The target was a putative endonuclease containing a URI domain.

Target sequence, which may be one domain of the protein: MYTVYAIKSTVANRIYVGFTSDLKRRMREHNSGKTKSTKGFMPWKLIFTEEVEPRVLARIREKYWKSGIGKKKLKSLISDL

Starting nanobody binder, numbered sequentially along the chain: QVQLQESGGGLVQPGGSLRLSCAASGLISSIIRMSWYRQAPGKERELVATTYARGDITQYADSVKGRFTISRDNAKNTVSLQMNSLKPEDTAVYYCNLIANRGTDIDQYWGQGTQVTVSS

Folding the sequences together gives this model.
């Protein structure tokens, strides 16, 4: 089981999208500085998950959520008053 | 501790309807999503529907699109699943699932399940 996920930086207006077979471990990696692309904007909070099988389809869904259309939808999850 | 309580399961004839409900209680810091899963005898648990705490994103398994509707009451931390045009293949134990942020970590919670049986 793969999880396509989105995380939002708590210190900048940035969304990162990835996929993983172990969401909890991956979140800890992002928030402990072990991921080069995300360490500069820690801490991160999870805002979205999508469970996908098989891995090939998970990569396709990851590309969708990284796209302009996908990120527009993700921003609705972090919109506030 | 967070507790999830499902209700609304039962026996129904094909073509009938049921409404499942799941209430979340306990100390819940930040809910990301609430979902329904189901598991039929001899099959793996599968995602049925998901809704998110903020925004208007919902997701459905292809097998239930157009028949099932997930909805959420954020004030009560309750998620519901309206199931219409039920078929024998919808027979399963239905589980409520919740994912929340806990500081920089995440927690996942499962309900005990509610039986839905579609039989003539």
């Amino acid at each position: 089981m793969y999880t396509v996920y989105a995380i939002k930086s708590t210190v900048a207006n940035r969304i990162y999208v990835g996929f993983t077979s172990d969401l909890k471990r991956r979140m800890r990696e992002h928030n402990s500085g072990k991921t080069k692309s995300t360490k500069g904007f820690m801490p991160w909070k999870l805002i979205f998950t999508e469970e996908v099988e098989p891995r090939v389809l998970a990569r396709i869904r990851e590309k969708y959520w990284k796209s302009g259309i996908g990120k527009k939808k993700l921003k609705s999850l972090i919109s506030d008053l | 501790q967070v507790q999830l309580q499902e209700s609304g399961g039962g026996l129904v004839q094909p073509g009938g309807s049921l409404r499942l409900s799941c209430a979340a209680s306990g100390l819940i810091s930040s809910i990301i999503r609430m979902s329904w899963y189901r598991q039929a005898p001899g099959k793996e648990r599968e995602l049925v529907a998901t809704t998110y705490a903020r925004g208007d994103i919902t997701q459905y398994a292809d097998s239930v699109k157009g028949r099932f509707t997930i909805s959420r009451d954020n004030a009560k931390n309750t998620v519901s699943l309206q199931m219409n045009s039920l078929k024998p293949e919808d027979t399963a134990v239905y589980y409520c699932n919740l994912i929340a942020n806990r500081g920089t970590d995440i927690d996942q919670y499962w309900g005990q399940g509610t039986q839905v049986t579609v039989s003539s």

Structures were predicted, not measured, and every outcome came from comparing computed scores for the modelled interfaces.

The first trial combined Arg33Tyr in the binder's CDR1 with Gln108Glu in CDR3, and it scored far below the starting design. Arg33 had formed a hydrogen bond with the target's Thr49 and a salt bridge with Glu51, whereas Gln108 had no consistent partner. The variant could not be placed reliably on the target. Losing the arginine was the likelier cause, but this trial could not separate the substitutions.

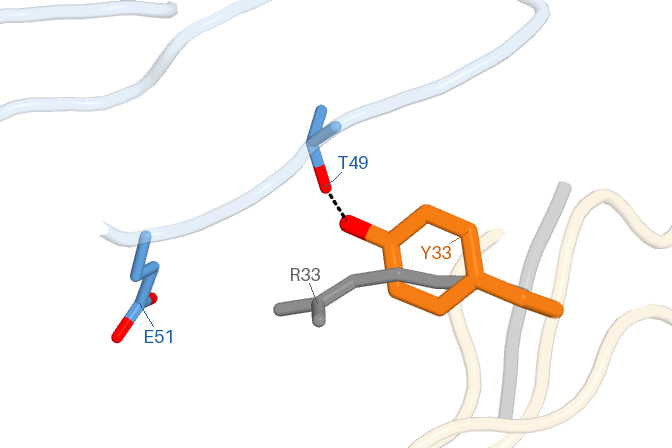
Arg33Tyr beside the target's Thr49 and Glu51, with the old side chain gray, the new one orange and target residues blue, as in all close-ups. Only one of the repeated predictions is pictured each time, with dashes for its possible hydrogen bonds; some don't hold up in repeat predictions, and the text doesn't count them.

Arg54Tyr, in CDR2, scored about level with the template, the best design so far. Arginine had rested against the target's Leu77 and paired with Asp80. Tyrosine gave up the salt bridge but kept Leu77 and added Ser79, suggesting that the charge was dispensable if another long side chain covered this surface.

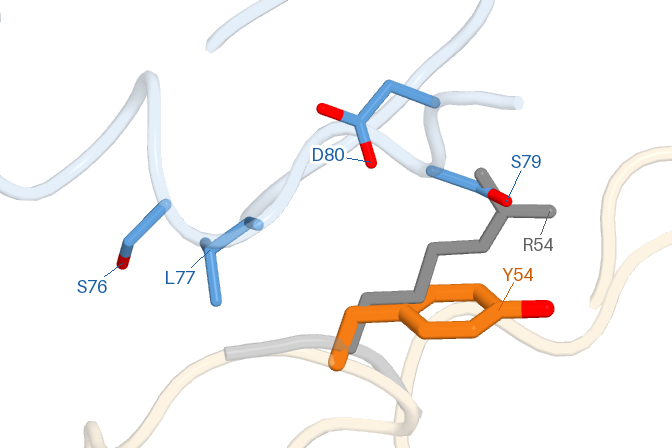
Arg54Tyr with the target's Ser76, Leu77, Ser79 and Asp80.

Asp107Asn, in CDR3, left predicted binding essentially unchanged. Both residues only grazed the target's Lys24, so removing the negative charge broke no established salt bridge. Elsewhere, the binder's Arg54 picked up target Leu81 and its Asn101 picked up Lys45, while its Gln59 left Phe48. The template kept aspartate.

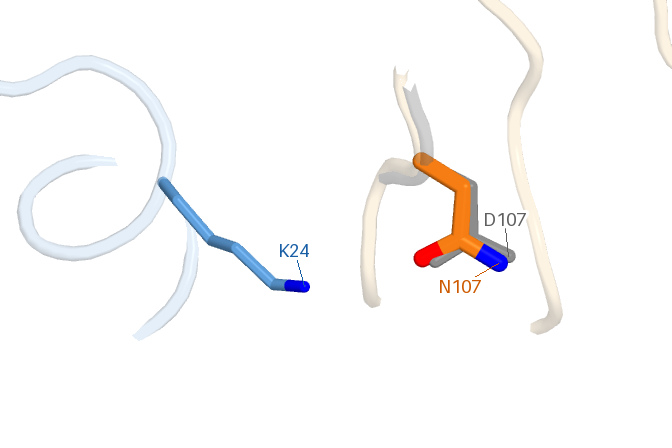
Asp107Asn near the target's Lys24.

With Arg54Leu, the design was less likely to bind, by the model. Leucine touched the target's Asp80 without pairing with it and no longer reached Leu77, and the binder's Gln59 lost its hydrogen bond to target Glu50. Since tyrosine had been tolerated without a charge, leucine's shorter reach seemed the better explanation.

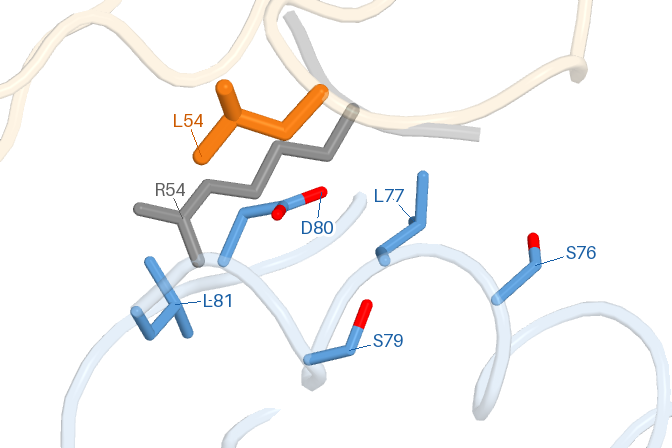
Arg54Leu with the target's Ser76, Leu77, Ser79, Asp80 and Leu81.

Tyr52Arg, also in CDR2, was expected to hurt. Tyr52 had lain against the target's Phe48 and Leu77 while hydrogen bonding to the backbone of Thr49. Arginine preserved the packing but not the bond. The binder's framework residue Tyr37 also lost its hold on target Glu51, against which binder Arg33 and Leu47 now lay, and binder Asp56 came close to the similarly charged Asp80. The tyrosine appeared to help position its neighbors as well as cover nonpolar surface.

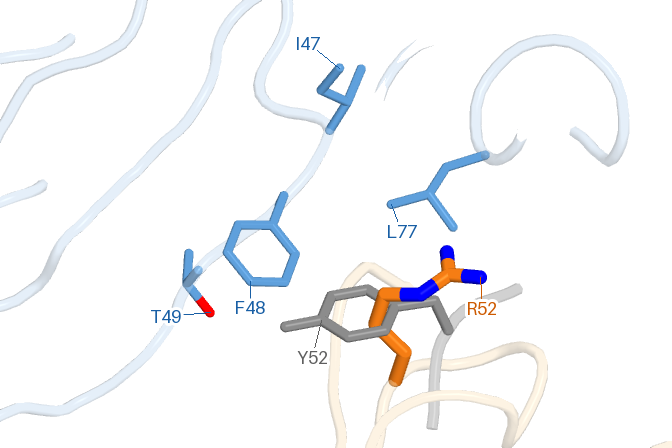
Tyr52Arg with the target's Ile47, Phe48, Thr49 and Leu77.

Arg33Phe was expected to be a much weaker binder than the template. No dependable bound structure emerged, so there were no new contacts to inspect. A phenyl ring is rigid and uncharged and cannot donate a hydrogen bond, which plausibly made it a poor substitute for arginine opposite the target's Thr49 and Glu51.

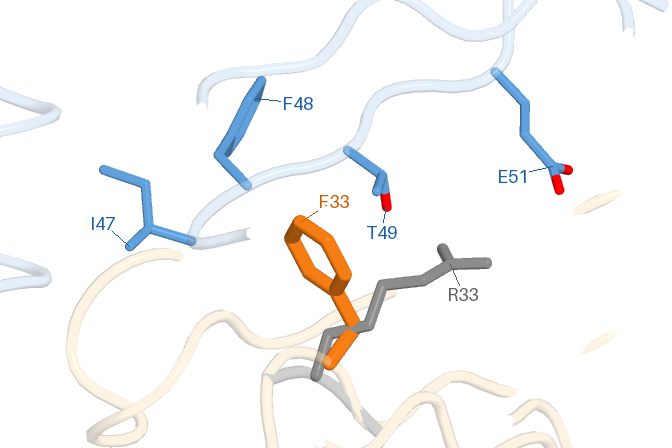
Arg33Phe laid onto the template's pose, with the target's Ile47, Phe48, Thr49 and Glu51.

Tyr52Ile scored below the template. The shorter, branched side chain still met the target's Phe48 but lost both Leu77 and the hydrogen bond to the Thr49 backbone. As with arginine, binder Tyr37 stopped packing against target Glu51, and binder Asp56 approached Asp80. A new salt bridge between the binder's Asp105 and the target's Lys24 evidently did not make up the difference.

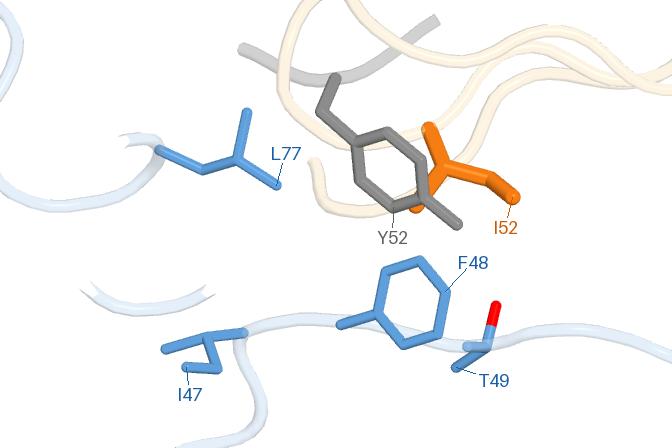
Tyr52Ile with the target's Ile47, Phe48, Thr49 and Leu77.

Ile57Leu, in CDR2, was expected to help, and the variant became the template. Isoleucine had contacted the target's Trp65, Lys73 and Leu77. Leucine kept Leu77 and exchanged the others for Phe48, while the binder's Asn101 gained contact with target Lys45. The two side chains have the same size and similar hydrophobicity, so the benefit probably came from shape. Branching one carbon farther from the backbone may have let leucine settle against the patch that the binder's Tyr52 also covered.

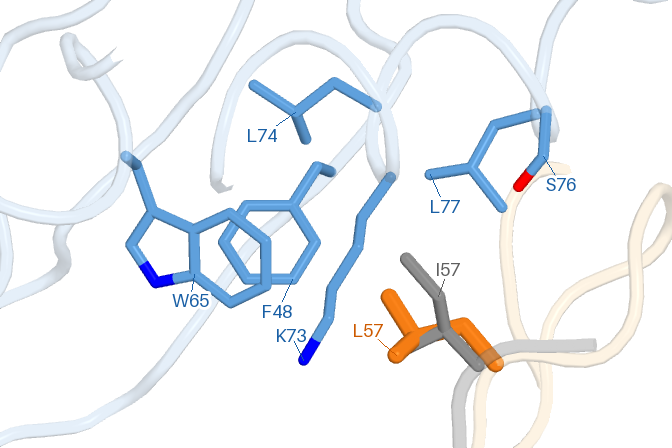
Ile57Leu with the target's Phe48, Trp65, Lys73, Leu74, Ser76 and Leu77.

Leu57Phe together with Asp105Glu, in CDR3, made binding less likely, by the model. Phenylalanine retained the target's Phe48 and Leu77 and extended to Trp65 and Lys73. Glutamate formed a salt bridge with target Arg28, which aspartate had only brushed. These apparent gains did not explain the decline, and neither substitution could be blamed individually.

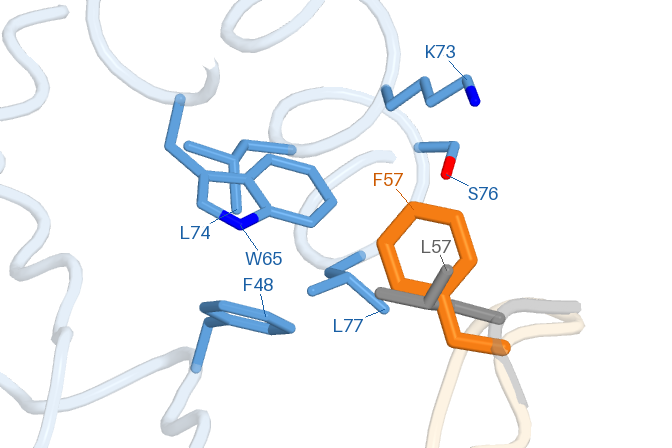
Leu57Phe with the target's Phe48, Trp65, Lys73, Leu74, Ser76 and Leu77.

The Tyr52Leu variant was expected to be a weaker binder. Leucine reached both Phe48 and Leu77 on the target but lacked the hydrogen bond to the Thr49 backbone. Binder Tyr37 again separated from target Glu51, and binder Arg54 from Leu77, although other binder residues found new contacts with Glu51 and Arg28. Touching the same hydrophobic partners was apparently not enough to replace tyrosine.

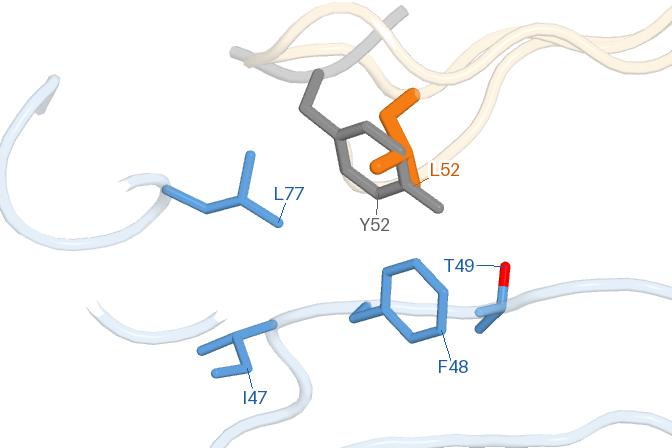
Tyr52Leu with the target's Ile47, Phe48, Thr49 and Leu77.

Pairing Tyr52Val with Leu57Glu gave a design that scored below the template. Of tyrosine's target partners, valine kept only Phe48. Glutamate traded leucine's contacts with Phe48 and Leu77 for a salt bridge to target Lys73. The binder's Arg54 also shifted from Leu77 to Leu81, and its Tyr37 lost Glu51. Uncovering the hydrophobic patch probably cost more than the ion pair returned, though each substitution's share remained unknown.

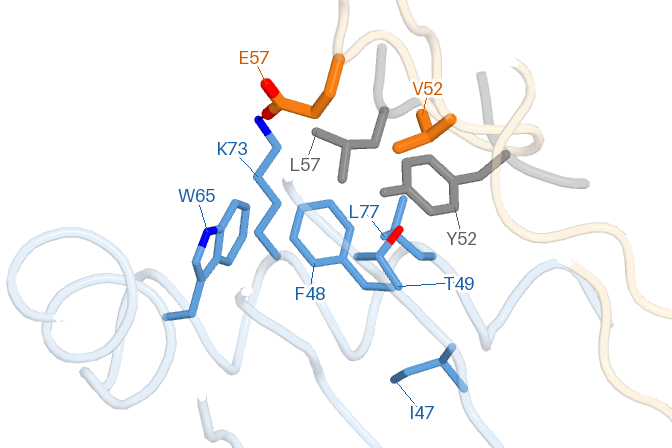
Tyr52Val and Leu57Glu with the target's Ile47, Phe48, Thr49, Trp65, Lys73 and Leu77.

Arg33Tyr, this time alone, was expected to hurt severely. In this template Arg33 hydrogen bonded to the target's Thr49 without a salt bridge to Glu51, yet replacing it again left the model unable to settle on a binding mode. The substitution was thus sufficient for a large drop without Gln108Glu. Tyrosine's hydroxyl had not rescued the ring, suggesting that the site needed flexibility or positive charge as well as a hydrogen bond donor.

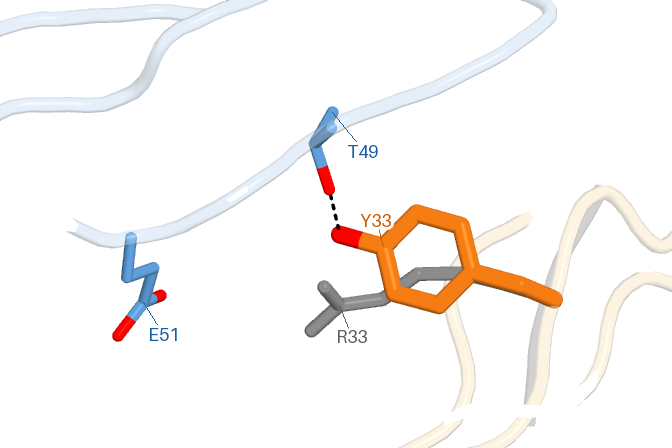
Arg33Tyr beside the target's Thr49 and Glu51.

Ile106Tyr, in CDR3, scored above the template and replaced it. Isoleucine had sat against the target's helical Leu23, Lys24 and Met27 and the strand residue Leu46. Tyrosine kept all of these, and its backbone added a hydrogen bond to Lys24. That lysine also gained a salt bridge with binder Asp105, although the positively charged binder Arg102 drew near it and binder Asn101 left Lys45. The broad ring may have filled this largely nonpolar site better while seating the loop for polar contacts.

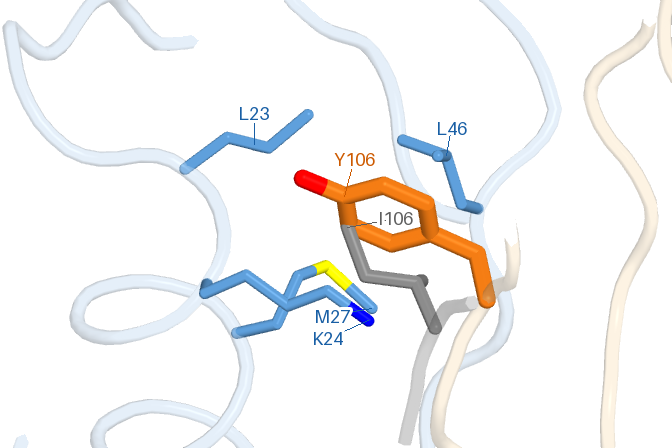
Ile106Tyr with the target's Leu23, Lys24, Met27 and Leu46.

Ser30Asp, in CDR1, made no appreciable difference to the score, and the template kept serine. Aspartate formed a salt bridge with the target's Lys45, where serine had made no lasting contact. An ion pair at the rim of an interface often yields little because water already solvates both charges well, and that may have been the case here.

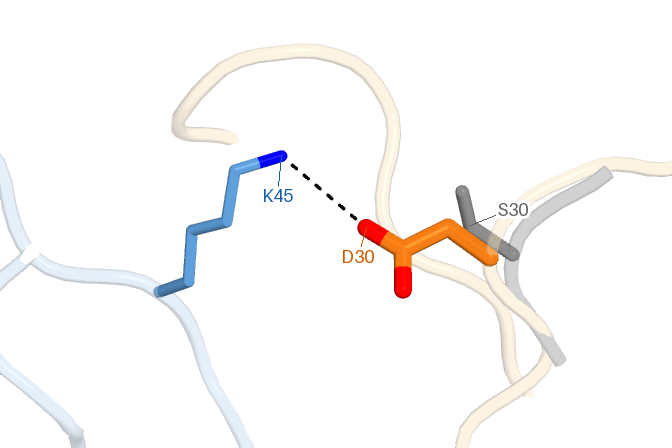
Ser30Asp beside the target's Lys45.

With Thr104Val and Tyr106Arg, both in CDR3, the design was far less likely to bind, by the model. Thr104 had rested against the target's Asn31 and Pro43, and Tyr106 had covered the site around Leu23 and Met27. The variant's position on the target was too uncertain to assign contacts. Arginine would have brought a positive charge onto nonpolar surface beside target Lys24, a plausible cause, but the loss of threonine's hydroxyl could also have contributed.

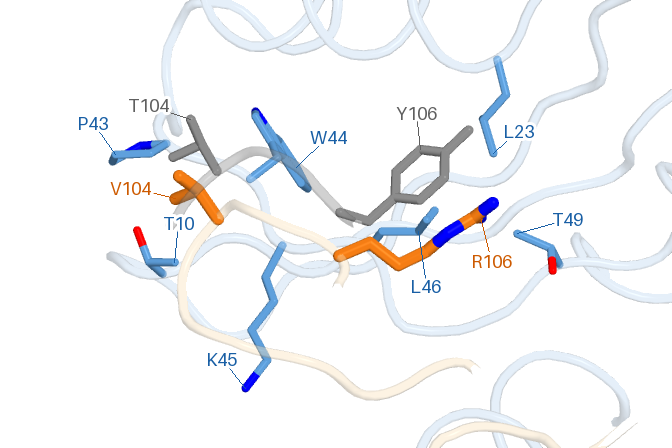
Thr104Val and Tyr106Arg with target residues including Leu23, Pro43, Trp44, Lys45 and Leu46.

Ile32Val with Arg33Lys, both in CDR1, was expected to give a stronger binder, and both were carried forward. The smaller valine kept the target's Ile47 but released Leu46. Lysine retained the hydrogen bond to target Thr49 and added one to its backbone. Elsewhere, the backbone of binder Gly103 bonded to target Lys45, while binder Tyr37 lost its hydrogen bond to Glu51. Lysine's slender, charged tip may have suited the strand better, but neither substitution was tested alone, so the credit belonged to the pair.

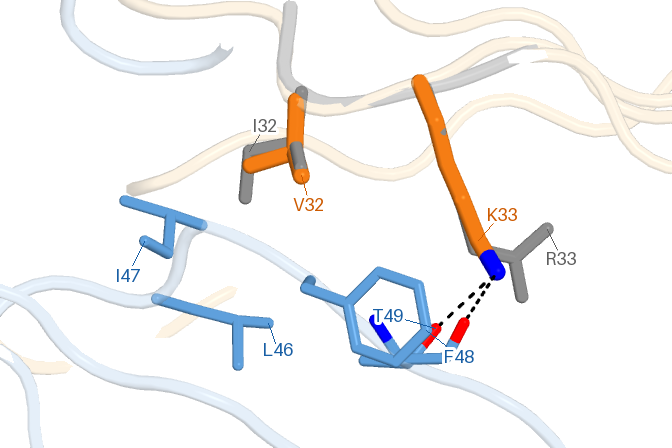
Ile32Val and Arg33Lys with the target's Leu46, Ile47, Phe48 and Thr49.

The best design overall carried Ile32Val, Arg33Lys, Ile57Leu and Ile106Tyr. It scored far above the starting nanobody, and its interface was predicted with confidence.

Its sequence was: QVQLQESGGGLVQPGGSLRLSCAASGLISSIVKMSWYRQAPGKERELVATTYARGDLTQYADSVKGRFTISRDNAKNTVSLQMNSLKPEDTAVYYCNLIANRGTDYDQYWGQGTQVTVSS

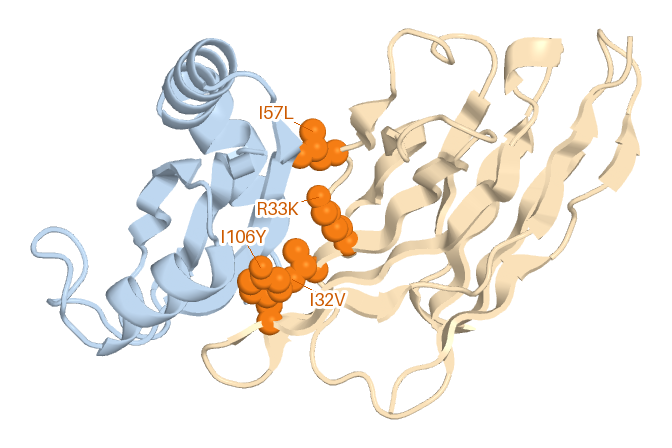
The whole final complex, with the target pale blue, the binder pale orange and the side chains that differ from the start shown as orange spheres.

The predictions favored a binder that covered two hydrophobic patches and hydrogen bonded to the target strand between them. At the patch formed by target Phe48, Trp65 and Leu77, they favored leucine at binder position 57, a long side chain such as arginine or tyrosine at 54, and tyrosine at 52, where every replacement tried lost the bond to the Thr49 backbone. At the patch formed by target Leu23, Met27 and Leu46, they preferred tyrosine to isoleucine at binder position 106.

Along the strand, the model favored a flexible, positively charged donor at binder position 33 facing target Thr49, with a small aliphatic residue at 32 against Ile47. Binder Gln59, Asn101, Gly103 and Thr104 supplied supporting hydrogen bonds to target Glu50, Leu46, Lys45 and Asn31, respectively, and binder Asp105 paired with Lys24.

The predictions argued against aromatic rings at binder position 33, aliphatic residues or arginine at 52, and leucine at 54. Charged residues at 57 and 106 also looked unfavorable, though they were tried only alongside other substitutions. Extra salt bridges at the rim did not in themselves improve predicted binding, which seemed to depend more on well-fitted nonpolar packing and hydrogen bonds involving the backbone.